Biochemist: The target is an AlpA family phage regulatory protein from Cobetia.

Target sequence: MSDTAQALHSEHELRFITTNELIEKTSLSRSKLYKLRNEDPNFPKPIKLGREELRTCQIRWVESEIDQWMTQRMATRG

Starting minibinder: SSELDERAYRRAVERHAERMASLVMAKGLEDEDDIIDFIFKEMEGVKEVYSDDVVEDSLKELKRRLQ

Structural biologist: Every structure and binding outcome here is computed, with none measured.

Biochemist: Take I36A+E48D+V49P in the binder. I36, on helix 2, rests against target S31 and Y34. Loop residues E48 and V49 touch target I59, and E48 also bonds to target T19 and R30. Would binding get stronger?

Structural biologist: No, it is predicted to weaken sharply, with no reliable pose. Alanine removes hydrophobic bulk, aspartate shortens the reach and proline constrains the loop. Any could be responsible.

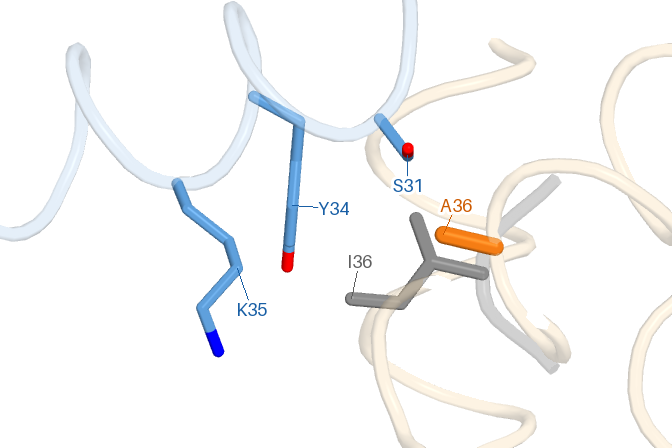
I36A beside target S31, Y34 and K35, with the old side chain gray, the new one orange and target residues blue. The close-ups each come from a single predicted structure, whose polar contacts are dashed; the discussion ignores those that don't recur across predictions.

Biochemist: S58, on helix 3, makes no lasting target contact. Is S58G a gain-of-binding mutant?

Structural biologist: No, it shows a large predicted loss and no dependable placement. The contacts don't explain that, though glycine's flexibility may destabilize the helix.

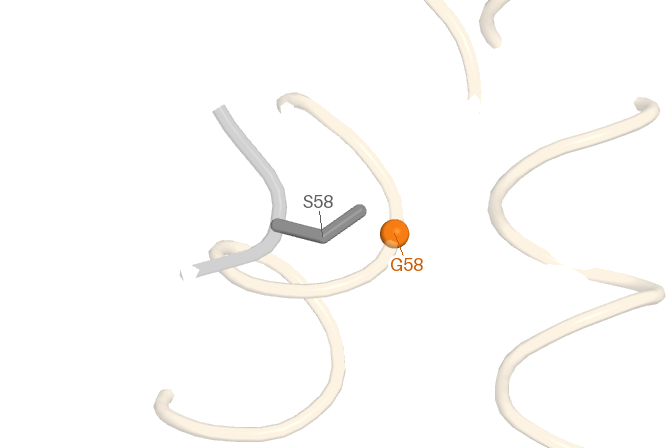
S58G, with no target residue close enough to draw.

Biochemist: In D33E+D37R+L59M, helix 2's D33 touches target S31 and pairs with target K35, while D37 hydrogen-bonds to that serine's side chain and backbone. L59, on helix 3, grazes target Y34. Would binding suffer?

Structural biologist: Yes, badly, by the prediction, and the pose becomes uncertain. Arginine replaces a compact hydrogen-bond acceptor with a long cation facing a basic helix. That is a plausible culprit, but it isn't isolated.

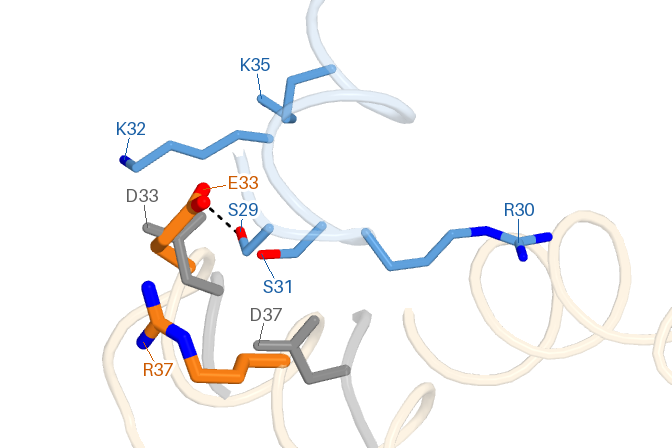
D33E and D37R near target R30, S31 and K35.

Biochemist: D37L+F40E+V55L changes that same partner of target S31. F40, on helix 2, lies against target R30 and Y34, and V55, on helix 3, also meets Y34. Would this bind more tightly?

Structural biologist: No, modelled binding is far weaker, without a credible pose. Leucine can't make D37's hydrogen bonds, glutamate puts charge in a hydrophobic patch, and L55 may crowd it. Their effects can't be separated.

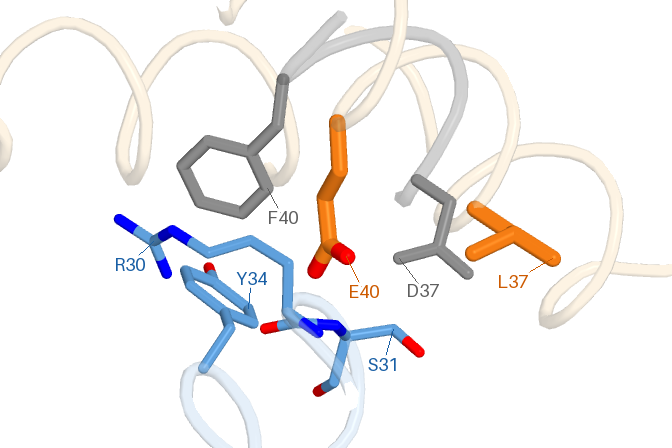
F40E and D37L laid onto the earlier pose, beside target R30, S31 and Y34.

Biochemist: E32, on helix 2, leans on target K35 and forms a salt bridge with it. Does E32Q gain binding?

Structural biologist: No, it loses binding in the prediction. The pose moves, and Q32 has no stable target contact. Glutamine is nearly the same shape, so the negative charge probably matters.

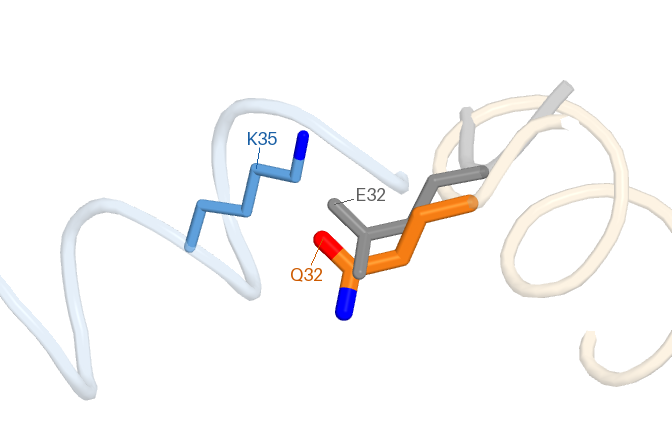
E32Q beside target K35.

Biochemist: E32D+D37N+E48S alters the partners of target K35, S31 and R30, respectively, with E48 also reaching target T19 and I59. Would that hurt?

Structural biologist: Yes, predicted binding suffers greatly, and no trustworthy pose emerges. One acid is shortened and two are neutralized, which may together weaken attraction to this basic surface.

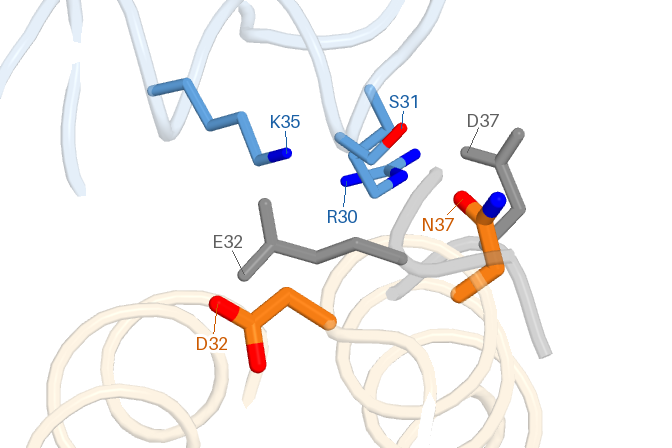
D37N and E32D near target R30, S31 and K35.

Biochemist: E42 sits on helix 2 without a persistent target contact. Would E42Q strengthen binding?

Structural biologist: Yes, it is expected to get stronger, and this mutant becomes the current lead. Q42 makes no steady contact either, but binder K47 now nestles against target T56. Removing the charge may let the nearby loop settle differently.

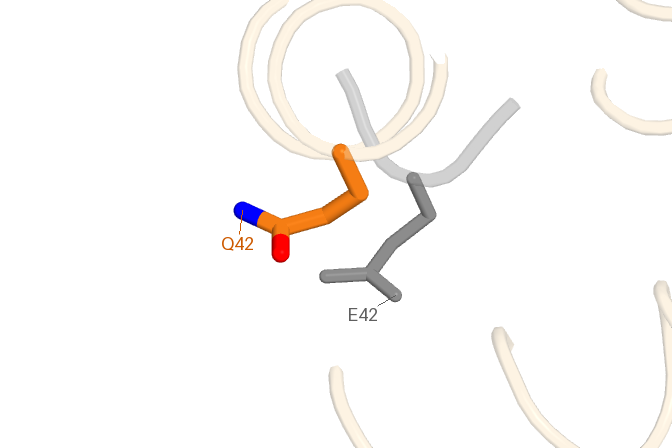
E42Q, with no target residue within drawing range.

Biochemist: With E42Q carried forward, S58 still has no regular target partner. Does S58G gain binding here?

Structural biologist: No, the predicted loss against the current lead is large, with no reliable pose. Seeing it in both backgrounds supports the idea that helix 3 tolerates glycine poorly here.

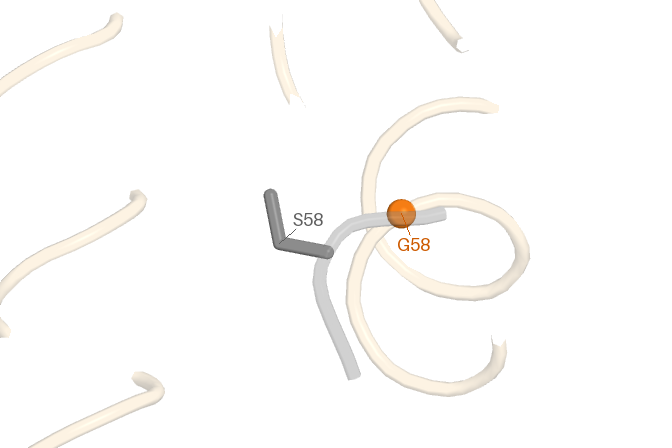
S58G laid onto the earlier pose, with no target residue near enough to show.

Biochemist: E14, on helix 1, has no consistent target contact. Would E14R harm binding?

Structural biologist: No, predicted binding holds about steady, so the swap isn't kept. R14 finds no partner, although binder V49 regains its contact with target I59. Charge at this position seems to matter little on its own.

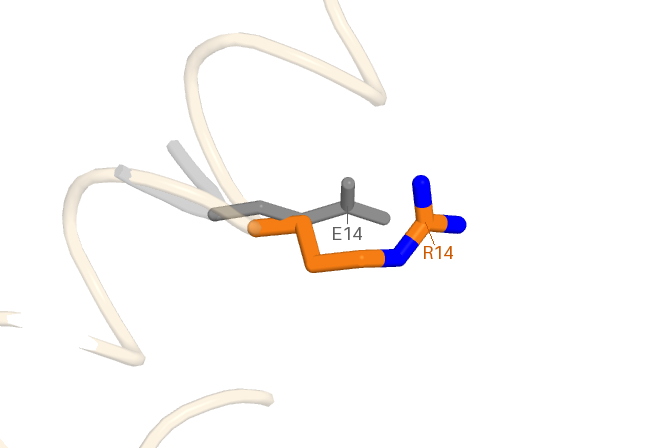
E14R, with no target residue close enough to draw.

Biochemist: E32F+D52E+D53N changes target K35's partner and two helix 3 residues. D52 forms salt bridges with target R30 and R37, while D53 has no fixed partner. Would binding get stronger?

Structural biologist: No, it weakens in the model, and the binder shifts. F32 has no lasting contact. Binder E52 keeps target R30 and reaches target T19 and I59, but loses R37. N53 hydrogen-bonds to the backbone of the target's own E52, and helix 1 picks up target R51, E53 and R55. Meanwhile, binder D33 loses its bridge to K35, and D37 its backbone bond to S31. The new contacts apparently don't repay the lost anchors.

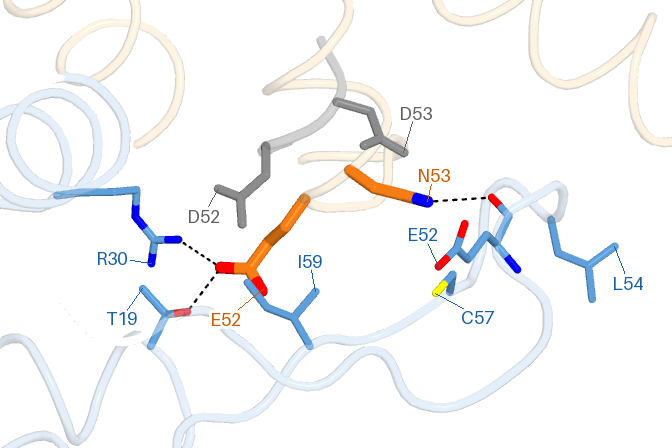
D52E and D53N, with the old binder laid onto the new pose, near target T19, R30, E52 and I59.

Biochemist: What about F40W, at the ring lying against target R30 and Y34? Is that a gain?

Structural biologist: No, computed binding falls steeply, leaving no convincing pose. Tryptophan is still aromatic, but its larger ring system probably doesn't fit the space phenylalanine fills.

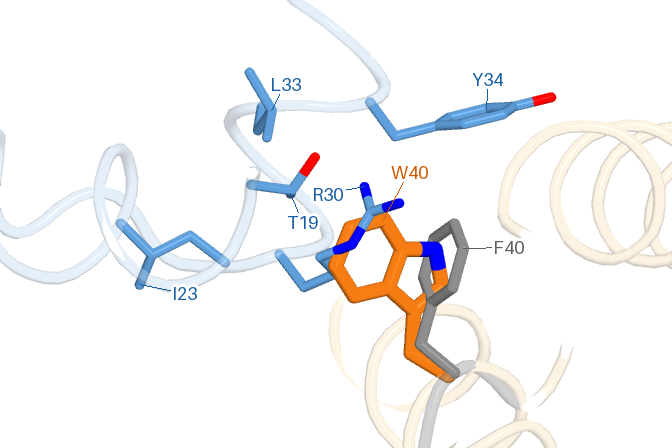
F40W laid onto the earlier pose, near target R30, L33 and Y34.

Biochemist: V55 sits against target Y34. Would binding suffer with V55F?

Structural biologist: Yes, severely, according to the prediction, and the placement is unreliable. A ring probably overfills the site. That would also fit the earlier mutant containing V55L, though it carried other swaps.

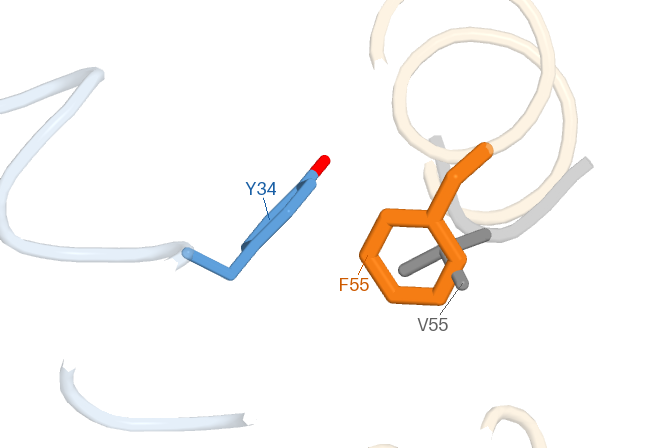
V55F laid onto the earlier pose, beside target Y34.

Biochemist: In D33N+E48M+L59V, D33 contacts target S31 and K35, E48 reaches target T19, R30 and I59, and L59 brushes target Y34. Would binding improve?

Structural biologist: No, it is predicted to be much weaker, with no well-defined pose. Two salt-bridging acids disappear, and valine favors helices less than leucine does. Blame can't be assigned to one.

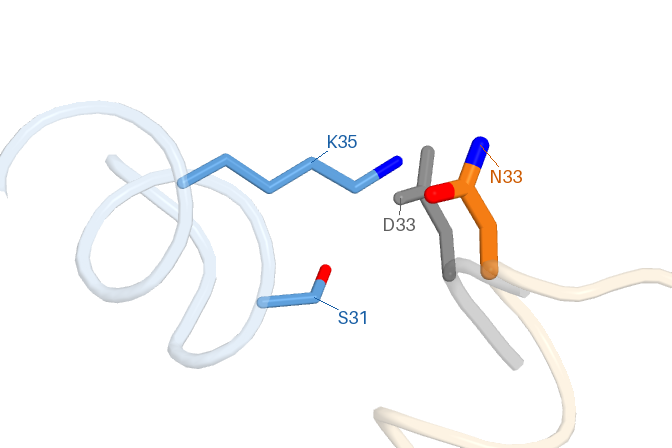
D33N laid onto the earlier pose, beside target S31 and K35.

Biochemist: Y9H+I36Y+E48Y changes E48 again. In the current lead, Y9 on helix 1 touches target R55, and I36 meets target S31 and Y34. Does this mutant gain binding?

Structural biologist: No, it loses heavily in the prediction, and its pose is uncertain. Tyrosine may be too bulky at 36, but the smaller ring at 9 or the lost charge at 48 could contribute.

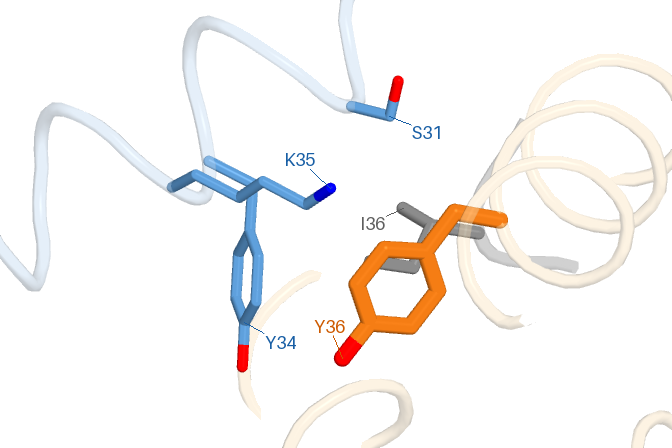
I36Y beside target S31, Y34 and K35.

Biochemist: E14R+S22D+L29I changes two helix 1 residues and one in the following loop, none in steady contact with the target. Would binding suffer?

Structural biologist: No, predicted binding improves greatly, and this becomes the current lead. The new side chains make no lasting contacts, but the pose shifts. Binder K47 gains a backbone-to-backbone hydrogen bond with target C57, and binder Y50 settles against target K48 and C57, while E48 releases target T19 and I59. E14R alone was neutral, so S22D, L29I or some combination presumably acts indirectly, perhaps through the binder's fold.

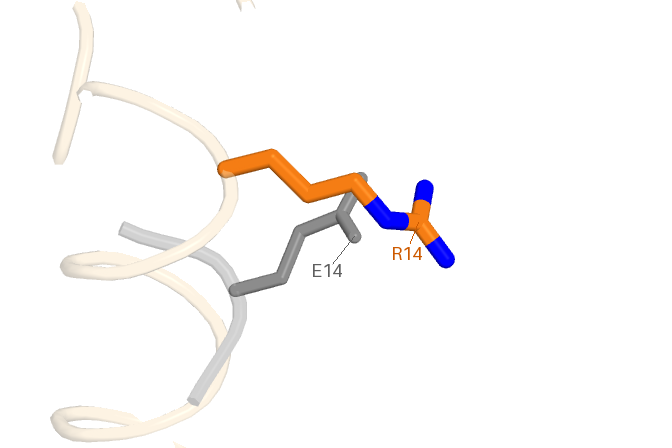
E14R, with no target residue near enough to show.

Biochemist: In this current lead, D52 forms salt bridges with target R30 and R37 and presses against target Y34 and R37. Would D52Q bind more strongly?

Structural biologist: No, it is expected to weaken. Q52 still touches Y34 and hydrogen-bonds to R37, but loses both bridges. The binder moves, its E48 takes over the arginines and its Y9 meets target R55. The K47 backbone bond goes, as do Y50's contacts with target K48 and C57. A short acid seems to hold the pose best, which also fits the mutant containing D52E.

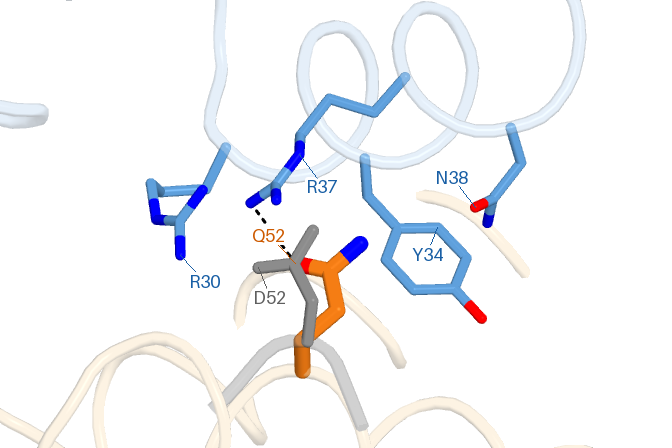
D52Q among target R30, Y34, R37 and N38.

Biochemist: Binder loop residue Y50 lies against target K48, C57, Q58 and I59. Is Y50F a gain-of-binding mutant?

Structural biologist: No, it loses predicted binding. F50 has no stable target contact, and the pose shifts. Binder K47 loses its bond to target C57, and D52 leaves target Y34. Binder E6 and Y9 pick up target R55, and I36 touches target K35, apparently without compensating. The hydroxyl may help seat the ring, though no hydrogen bond from it is evident.

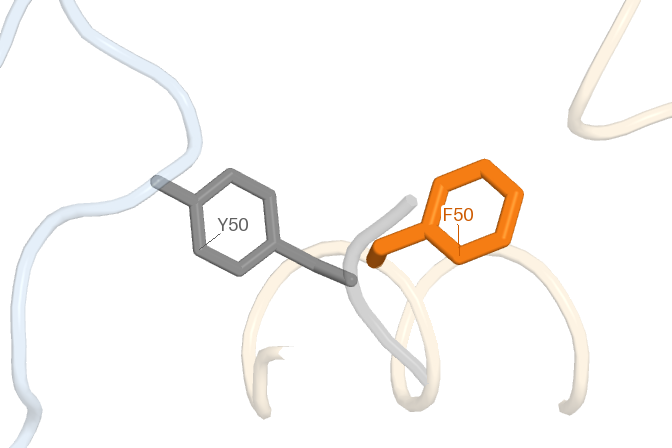
Y50F, with the old binder laid onto the new pose and no target residue close enough to draw.

Biochemist: Which design comes out best overall?

Structural biologist: The one carrying E14R+S22D+L29I+E42Q. Its modelled interface is confident, and its predicted binding is far better than the starting design's.

Its sequence: SSELDERAYRRAVRRHAERMADLVMAKGIEDEDDIIDFIFKQMEGVKEVYSDDVVEDSLKELKRRLQ

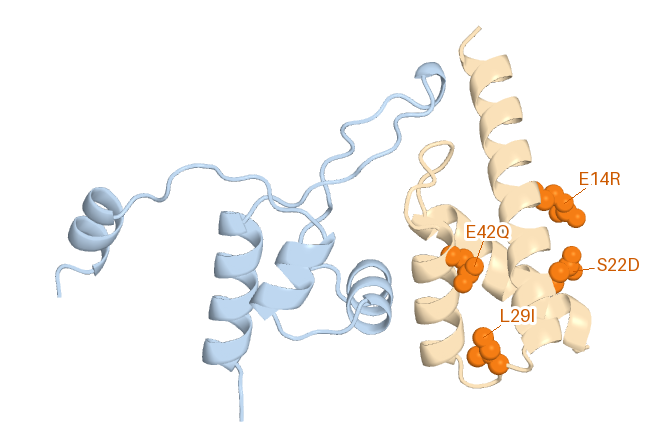
The whole final complex, with the target pale blue, the binder pale orange and side chains that differ from the start as orange spheres.

Biochemist: So what does this target want from a binder?

Structural biologist: The predictions favor acids facing its basic helix: binder E32 and D33 at target K35, D37 hydrogen-bonding to target S31, and D52 between target R30 and R37. Single swaps support the charges at 32 and 52, while the evidence for 33 and 37 comes from combined mutants.

They also favor closely fitted hydrophobic side chains around target Y34, supplied by binder I36, F40 and V55. Alongside, the binder's loop meets the target's, with K47 against target T56 and bonded to C57's backbone, and tyrosine at 50 against target K48, C57, Q58 and I59.

They argue against neutralizing the anchoring acids, enlarging 40 or 55, removing Y50's hydroxyl or putting glycine at 58. Both predicted gains come from swaps without steady target contacts, so the favored approach is to preserve the interface side chains and vary the positions behind them.